Target, molybdenum cofactor biosynthesis protein MoaD from Clostridia: MAKIFLRFVGGSSARFRLTPAELEIETQTTVGELLKFLKGDEGYCPGELLSMVVIVNGRSIHTLEGYQTQLRDGDTVAILPFLAGG

Starting binder, a 92-residue minibinder: MSLEEELKKAAKKYFKEIEKEDPELAKNLEKILKETAKAYKDYLFGDEDVTEDEKKAFILSLLASNGADKVLNSKELEEMAKEIFKVLKKLQ

Backbone model:
């Protein structure tokens, strides 16, 4: 198990069913798996998930492995919306 | 100088590189950055909870999500985002 710290910035918490400040996850959990867990949603959710910014330890996941980025113990994950229109 | 001109000047090298490969992509990115600067100024630079590293990562994510990663590698994206960040910070 690994412990990660979550930050929901700019009202991004409204887009998730679960918004804990800390979370214990299985080792090797990816950003994509984390987001799916926090969403808790099996239906389509067009556009909303794709309009969020995910930052791991101050770096955009676009500079890492995207949604396949593996989370480690002590990681900080910040989630921000692209705001309307982005 | 207008916001569009300041953004283009600050990241001129990278906008030129994108324009060579995809002129429409370069135009779209300029538009998105201008609109983002107007809409997000208080959000990004008025909220004390958003760190400077997070602001740069946000700008990078915006560029990549709108296709800049099709032309620029990660190092180039980070530098472009840094230059754009400097312009936006100055406008506070």
């Amino acid at each position: 198990m690994a412990k990660i710290f979550l930050r929901f910035v700019g009202g991004s918490s409204a887009r998730f069913r679960l918004t804990p400040a800390e979370l214990e996850i299985e080792t090797q959990t990816t950003v994509g798996e984390l987001l799916k867990f926090l969403k808790g949603d099996e239906g389509y959710c067009p556009g909303e998930l794709l309009s969020m910014v995910v930052i791991v330890n101050g770096r955009s996941i676009h500079t890492l492995e995207g949604y396949q980025t593996q989370l480690r113990d002590g990681d900080t994950v910040a989630i921000l919306p692209f705001l309307a229109g982005g | 100088m207008s916001l569009e001109e300041e953004l283009k000047k600050a990241a001129k090298k990278y906008f030129k590189e994108i324009e060579k490969e995809d002129p429409e992509l370069a135009k779209n990115l300029e538009k998105i950055l201008k609109e983002t600067a107007k809409a997000y100024k208080d959000y990004l630079f008025g909220d004390e909870d958003v760190t400077e590293d997070e602001k740069k990562a946000f700008i990078l994510s915006l560029l990549a999500s709108n296709g800049a990663d099709k032309v620029l590698n990660s190092k180039e994206l980070e530098e472009m985002a840094k230059e754009i960040f400097k312009v936006l910070k100055k406008l506070q």

The site spans the target's strand residues R7, V53 and I55, the stretch from R59 to T63, and the C-terminal tail around F82 and L83. The binder's helix 3 lies across it, flanked by helix 2, the intervening loop and helix 4. All structures and binding outcomes here are computed, not measured.

The first variant, A64->G, changes a helix 3 alanine resting against target H62. It is predicted to impair binding. No reliable placement emerges, perhaps because glycine removes a methyl contact and loosens the helix.

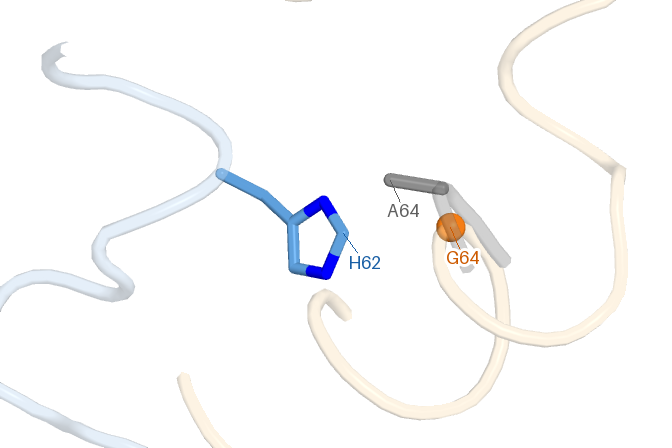
A64->G beside target H62, with the old side chain gray, the new one orange and target residues blue. Throughout, dashed lines are the polar contacts of just the one model drawn; the text counts only contacts that most of the models share.

V50->K replaces a loop valine that grazes target V9 and L80. Relative to the parent sequence, it seems to strongly disfavor the modelled complex. The pose becomes uncertain; a charge probably suits these nonpolar neighbors poorly.

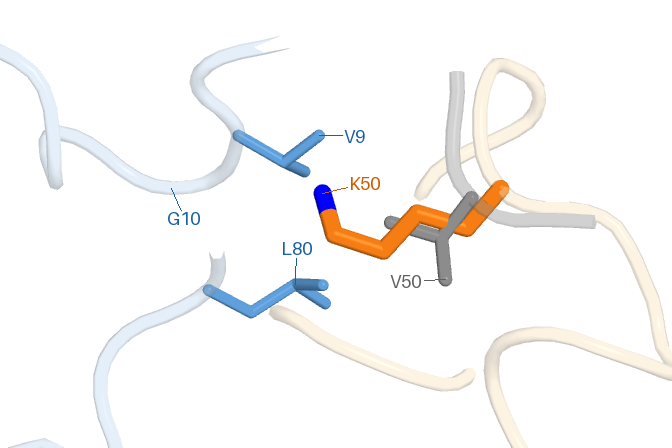
V50->K, laid onto the parent pose, near target V9, G10 and L80.

Y43->R + E78->D alters a helix 2 tyrosine lying against target G10 and L83, and a helix 4 glutamate salt-bridged to target R59. Predicted affinity is severely compromised. Without a dependable pose, lost aromatic packing and shortened acidic reach are both plausible causes.

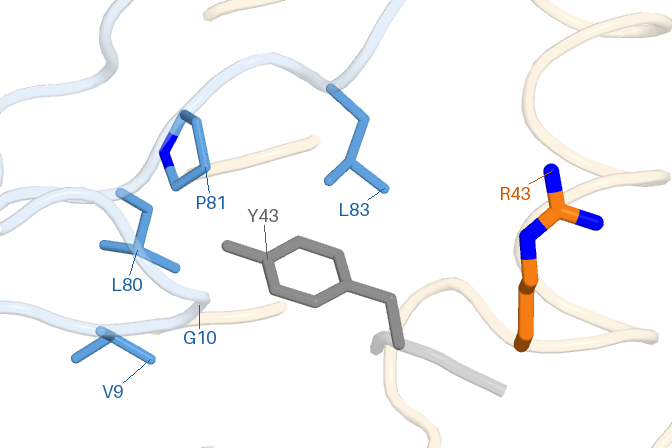
Y43->R, laid onto the parent pose, near target V9, L80, P81 and L83.

In helix 3, D53->Y + E54->H replaces an aspartate skimming target G58 and a glutamate that pairs with target R7 and contacts I55. Interaction is expected to be heavily disfavored. The binder cannot be placed with confidence, possibly because the salt bridge is gone.

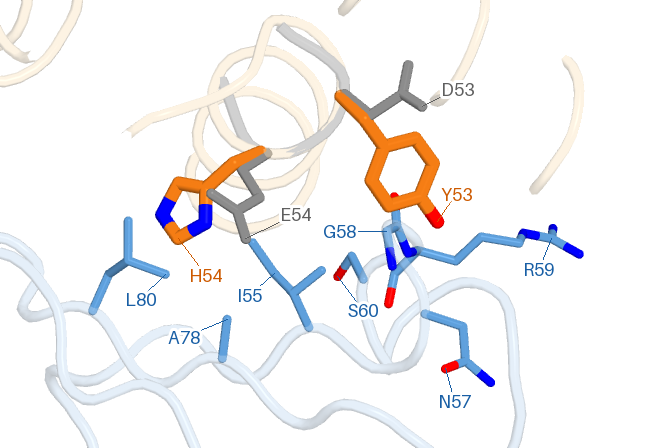
D53->Y + E54->H, laid onto the parent pose, near target I55, G58 and R59.

V50->I + S65->K changes the loop valine near target V9 and L80, and a helix 3 serine that hydrogen-bonds to target H62 and touches F82. This variant is predicted to bind more strongly and becomes the parent sequence. I50 settles against V9, while K65 contacts target V53 and hydrogen-bonds to the backbone of target L50 and M52. Binder A39 and A57 also gain contact with target F82 and R59, respectively. Fuller nonpolar packing and lysine's reach may both contribute.

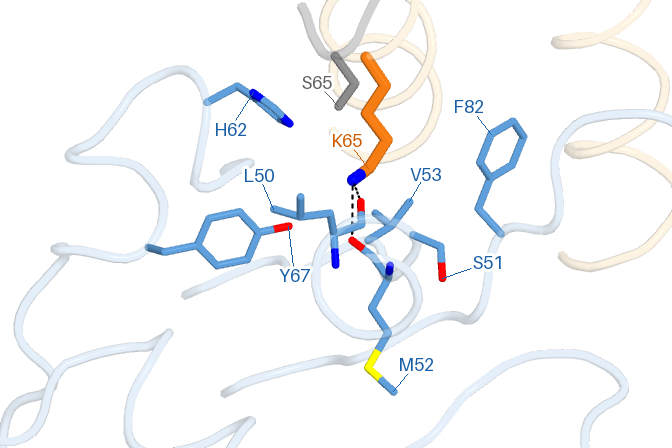
S65->K among target L50, M52, V53, H62 and F82.

Y43->Q + K65->R replaces the tyrosine, now against target G10 and P81, and the lysine bonded to the backbone of target L50 and M52. The pair impairs predicted binding. Q43 only brushes G10 and L83; R65 keeps the L50 bond and touches F82 but loses M52. Either loss could be responsible.

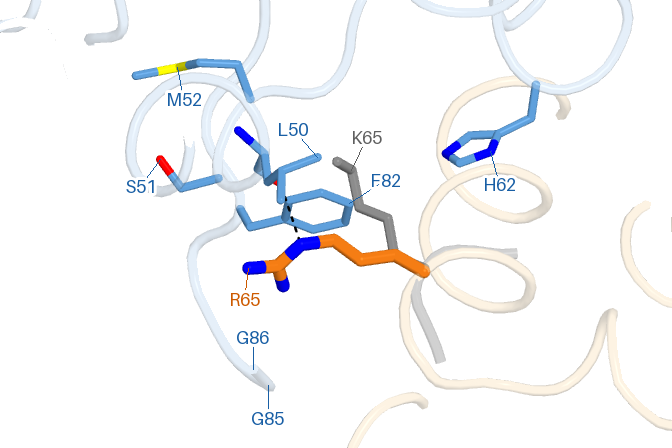
K65->R near target L50, M52, H62 and F82.

T36->R + L60->A changes a helix 2 threonine with no steady target contact and a helix 3 leucine lying against target T63. It seems to favor the modelled complex, and both changes are carried forward. R36 hydrogen-bonds to the backbone of target L83 and A84, while A60 makes only glancing contact with target S60 and T63. Binder Y40 regains its bond to L83, and binder D49 pairs with target R7. A better-held tail or reduced crowding could explain the gain.

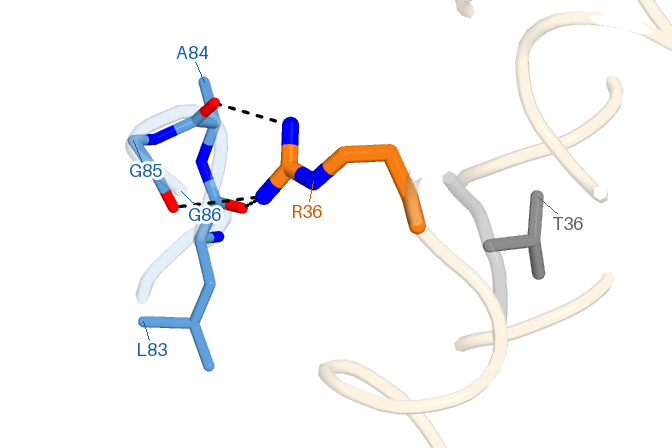
T36->R, with the old binder laid onto the new pose, beside target L83 to G86.

Y40->F + F58->Q alters a helix 2 tyrosine that contacts target L83 and bonds to its backbone, and a helix 3 phenylalanine seated on target V53 and L80. Computed affinity falls sharply. F40 keeps the contact but not the bond. Q58 retains its neighbors, adds L83 and bonds to the target P81 backbone, yet an amide is probably a poor substitute for a ring on this hydrophobic patch.

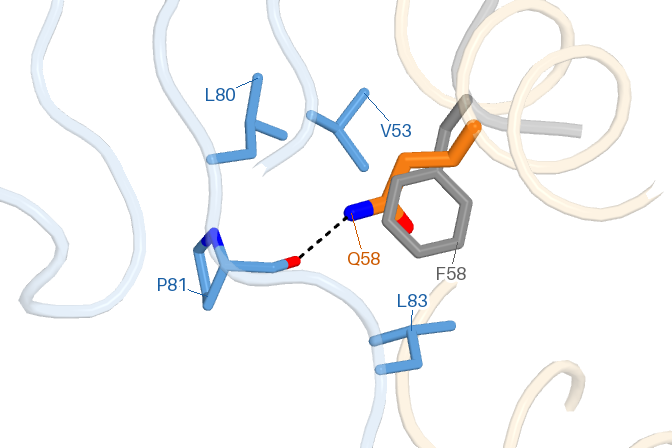
F58->Q among target V53, L80, P81 and L83.

E54->D shortens the glutamate that pairs with target R7 and touches I55 and A78. Interaction is expected to be essentially unaffected, and the parent sequence stays. D54 keeps the salt bridge and the I55 contact, suggesting that charge matters more than length here.

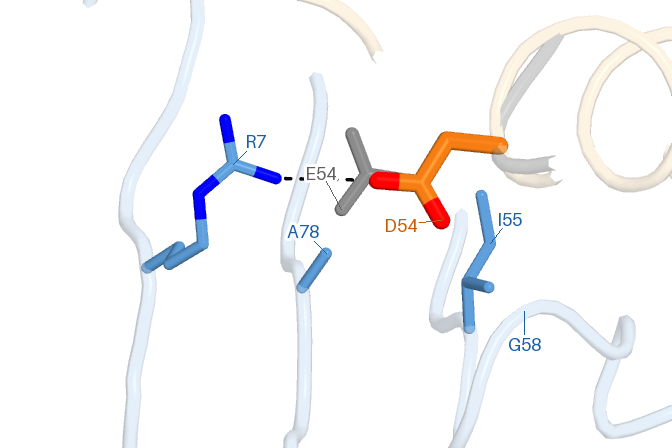
E54->D near target R7, I55 and A78.

Y43->F removes the hydroxyl from a ring now lying against target P81 and L83. This variant is predicted to bind more strongly and becomes the parent sequence. F43 adds target L80, and binder E48 and K65 pick up target V9 and V53, respectively, although the Y40 hydrogen bond and D49 salt bridge lapse. A wholly nonpolar ring probably suits this patch better.

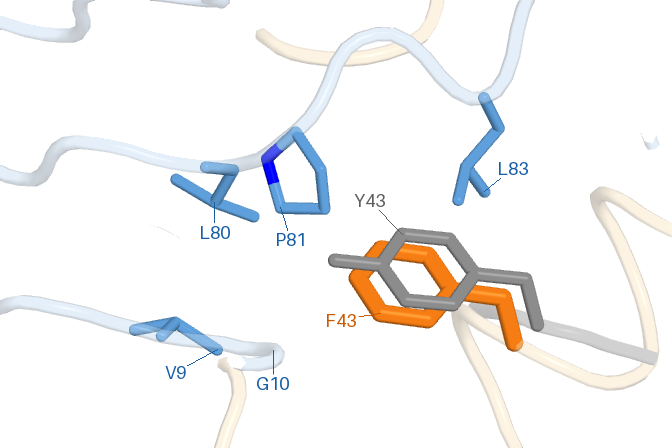
Y43->F among target V9, L80, P81 and L83.

F43->W enlarges the ring that contacts target L80, P81 and L83. It leaves predicted binding about the same and is not adopted. W43 touches the same residues, while the E48–V9 and K65–V53 contacts lapse. The extra bulk seems tolerated without benefit.

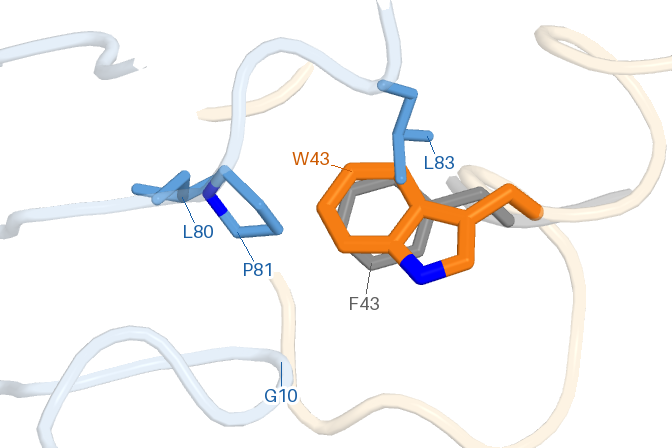
F43->W beside target L80, P81 and L83.

S61->L replaces a helix 3 serine that touches target V53 and hydrogen-bonds to target S60. It seems to strongly disfavor the modelled complex. No trustworthy pose results; leucine cannot make the side-chain bond and is probably too large.

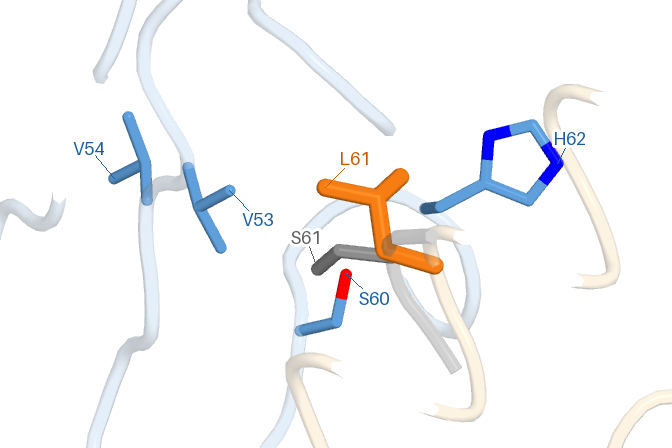
S61->L near target V53, S60 and H62.

D53->Y + K65->I changes the aspartate skimming target G58 and the lysine that bonds to target L50 and M52 and lies along V53, H62 and F82. Predicted affinity is compromised. Y53 remains peripheral, and I65 keeps only H62 and F82. The lost backbone bonds are the likelier cause, though neither change is tested alone.

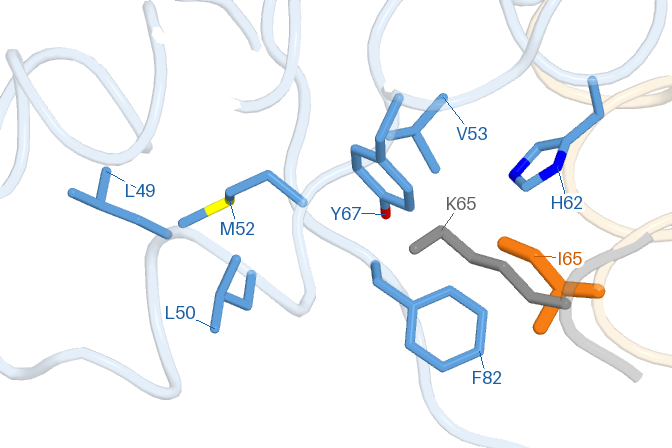
K65->I among target L50, M52, V53, H62 and F82.

D49->Y replaces a loop aspartate whose backbone hydrogen-bonds to target R7. Interaction is expected to be disfavored. Y49 keeps that bond, so the contacts do not explain the drop; losing negative charge near R7 is one possibility.

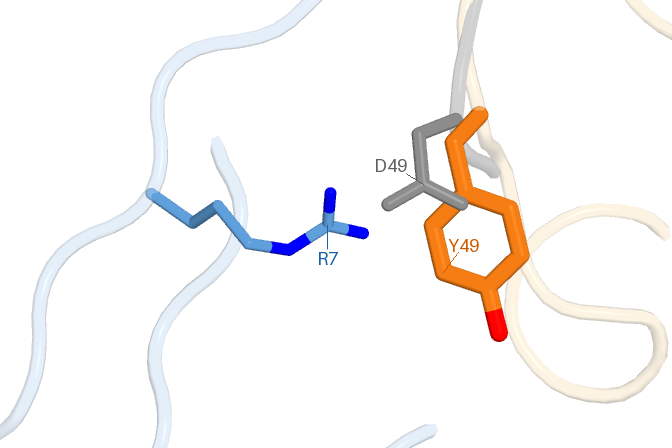
D49->Y beside target R7.

F43->Y + E54->W restores the hydroxyl beside target L80, P81 and L83 and replaces the glutamate paired with target R7. This variant is predicted to bind far more weakly. Y43 makes only light contact, and W54 lies against R7, I55 and A78 without a salt bridge. Binder E48 also loses target V9 and G10. Reversing the earlier gain probably compounds the lost charge pairing.

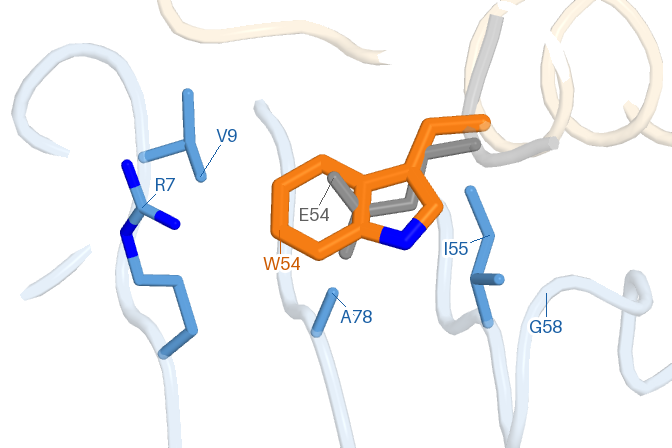
E54->W near target R7, I55 and A78.

A60->R enlarges an alanine that grazes target S60 and T63. It greatly impairs predicted binding. The placement becomes unreliable, perhaps because a long cation crowds the interface close to target R59.

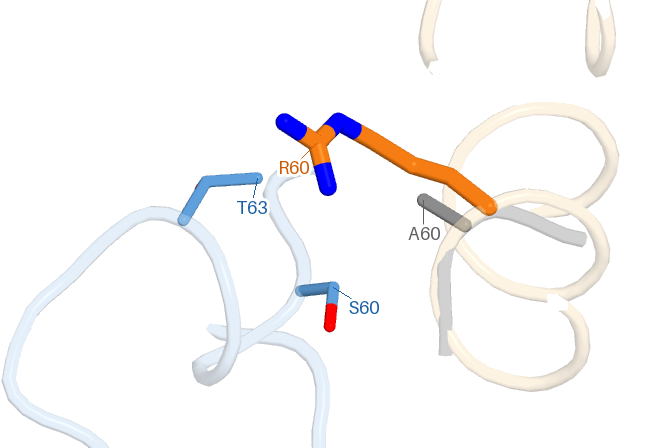
A60->R near target S60 and T63.

E54->Q + E78->L removes the acids paired with target R7 and R59, the latter acid also hydrogen-bonded to T63. It seems to strongly disfavor the modelled complex. Q54 retains only I55, L78 has no steady contact, and binder S74 loses its bond to the T63 backbone. Losing both salt bridges is the likely reason.

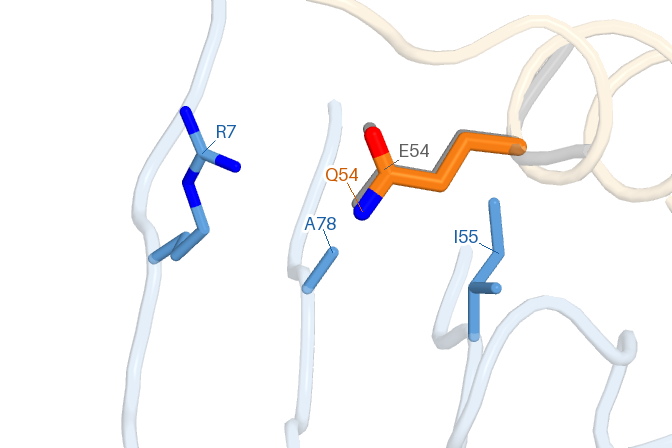
E54->Q near target R7, I55 and A78.

E48->M + E78->M replaces a loop glutamate that touches target V9 and bonds to the G10 backbone, and the glutamate engaging target R59 and T63. Computed affinity is reduced. M48 merely touches G10, M78 makes no lasting contact, and the S74 bond disappears, although binder D49 pairs with R7 again. Methionine apparently cannot replace the polar interactions at one or both positions.

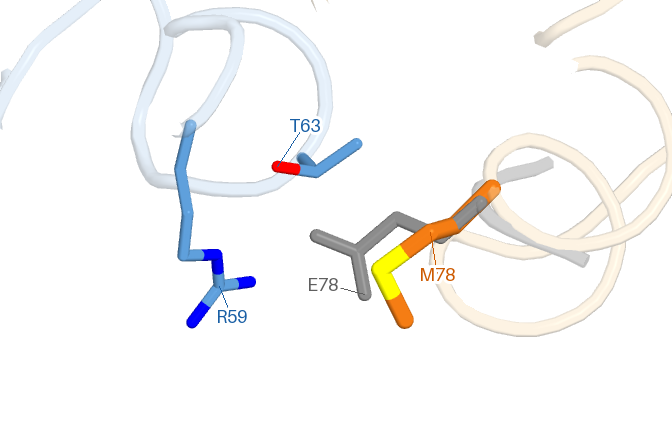
E78->M near target R59 and T63.

The best design carries T36->R + Y43->F + V50->I + L60->A + S65->K. It is predicted to bind far better than the start, with a confidently modelled interface: MSLEEELKKAAKKYFKEIEKEDPELAKNLEKILKERAKAYKDFLFGDEDITEDEKKAFIASLLAKNGADKVLNSKELEEMAKEIFKVLKKLQ

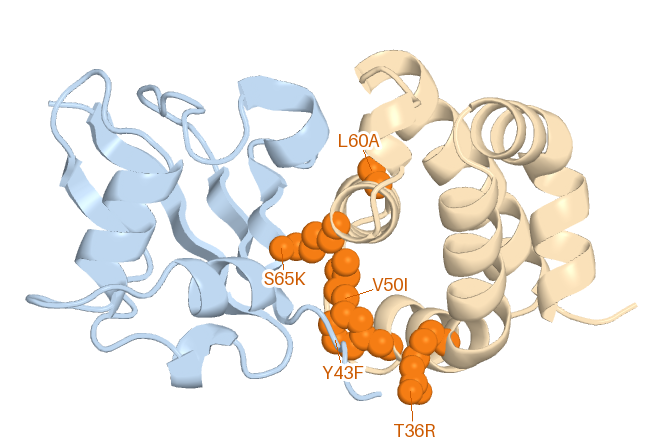
The final complex, with the target pale blue, the binder pale orange and side chains that differ from the start as orange spheres.

The predictions favor a binder that covers target V9, V53 and L80 to L83 with hydrophobic side chains: phenylalanine or tryptophan at 43, isoleucine at 50 and phenylalanine at 58, alongside Y40 and L62. Around this patch they favor an acid of either length at 54 for target R7, aspartate at 49, and glutamates at 48 for the G10 backbone and at 78 for R59 and T63. Lysine at 65 reaches the backbone of target L50 and M52. Support for positions 40, 48, 58, 65 and 78 comes from paired changes, as does that for I50 and for R36, whose tail contacts are absent from the final model.

Helix 3 appears to need small residues where it meets target S60 to T63, namely A60, S61 and A64. The predictions argue against bulk at 60 or 61, glycine at 64, charged or polar side chains on the hydrophobic patch, and removal of the acids facing target R7 and R59.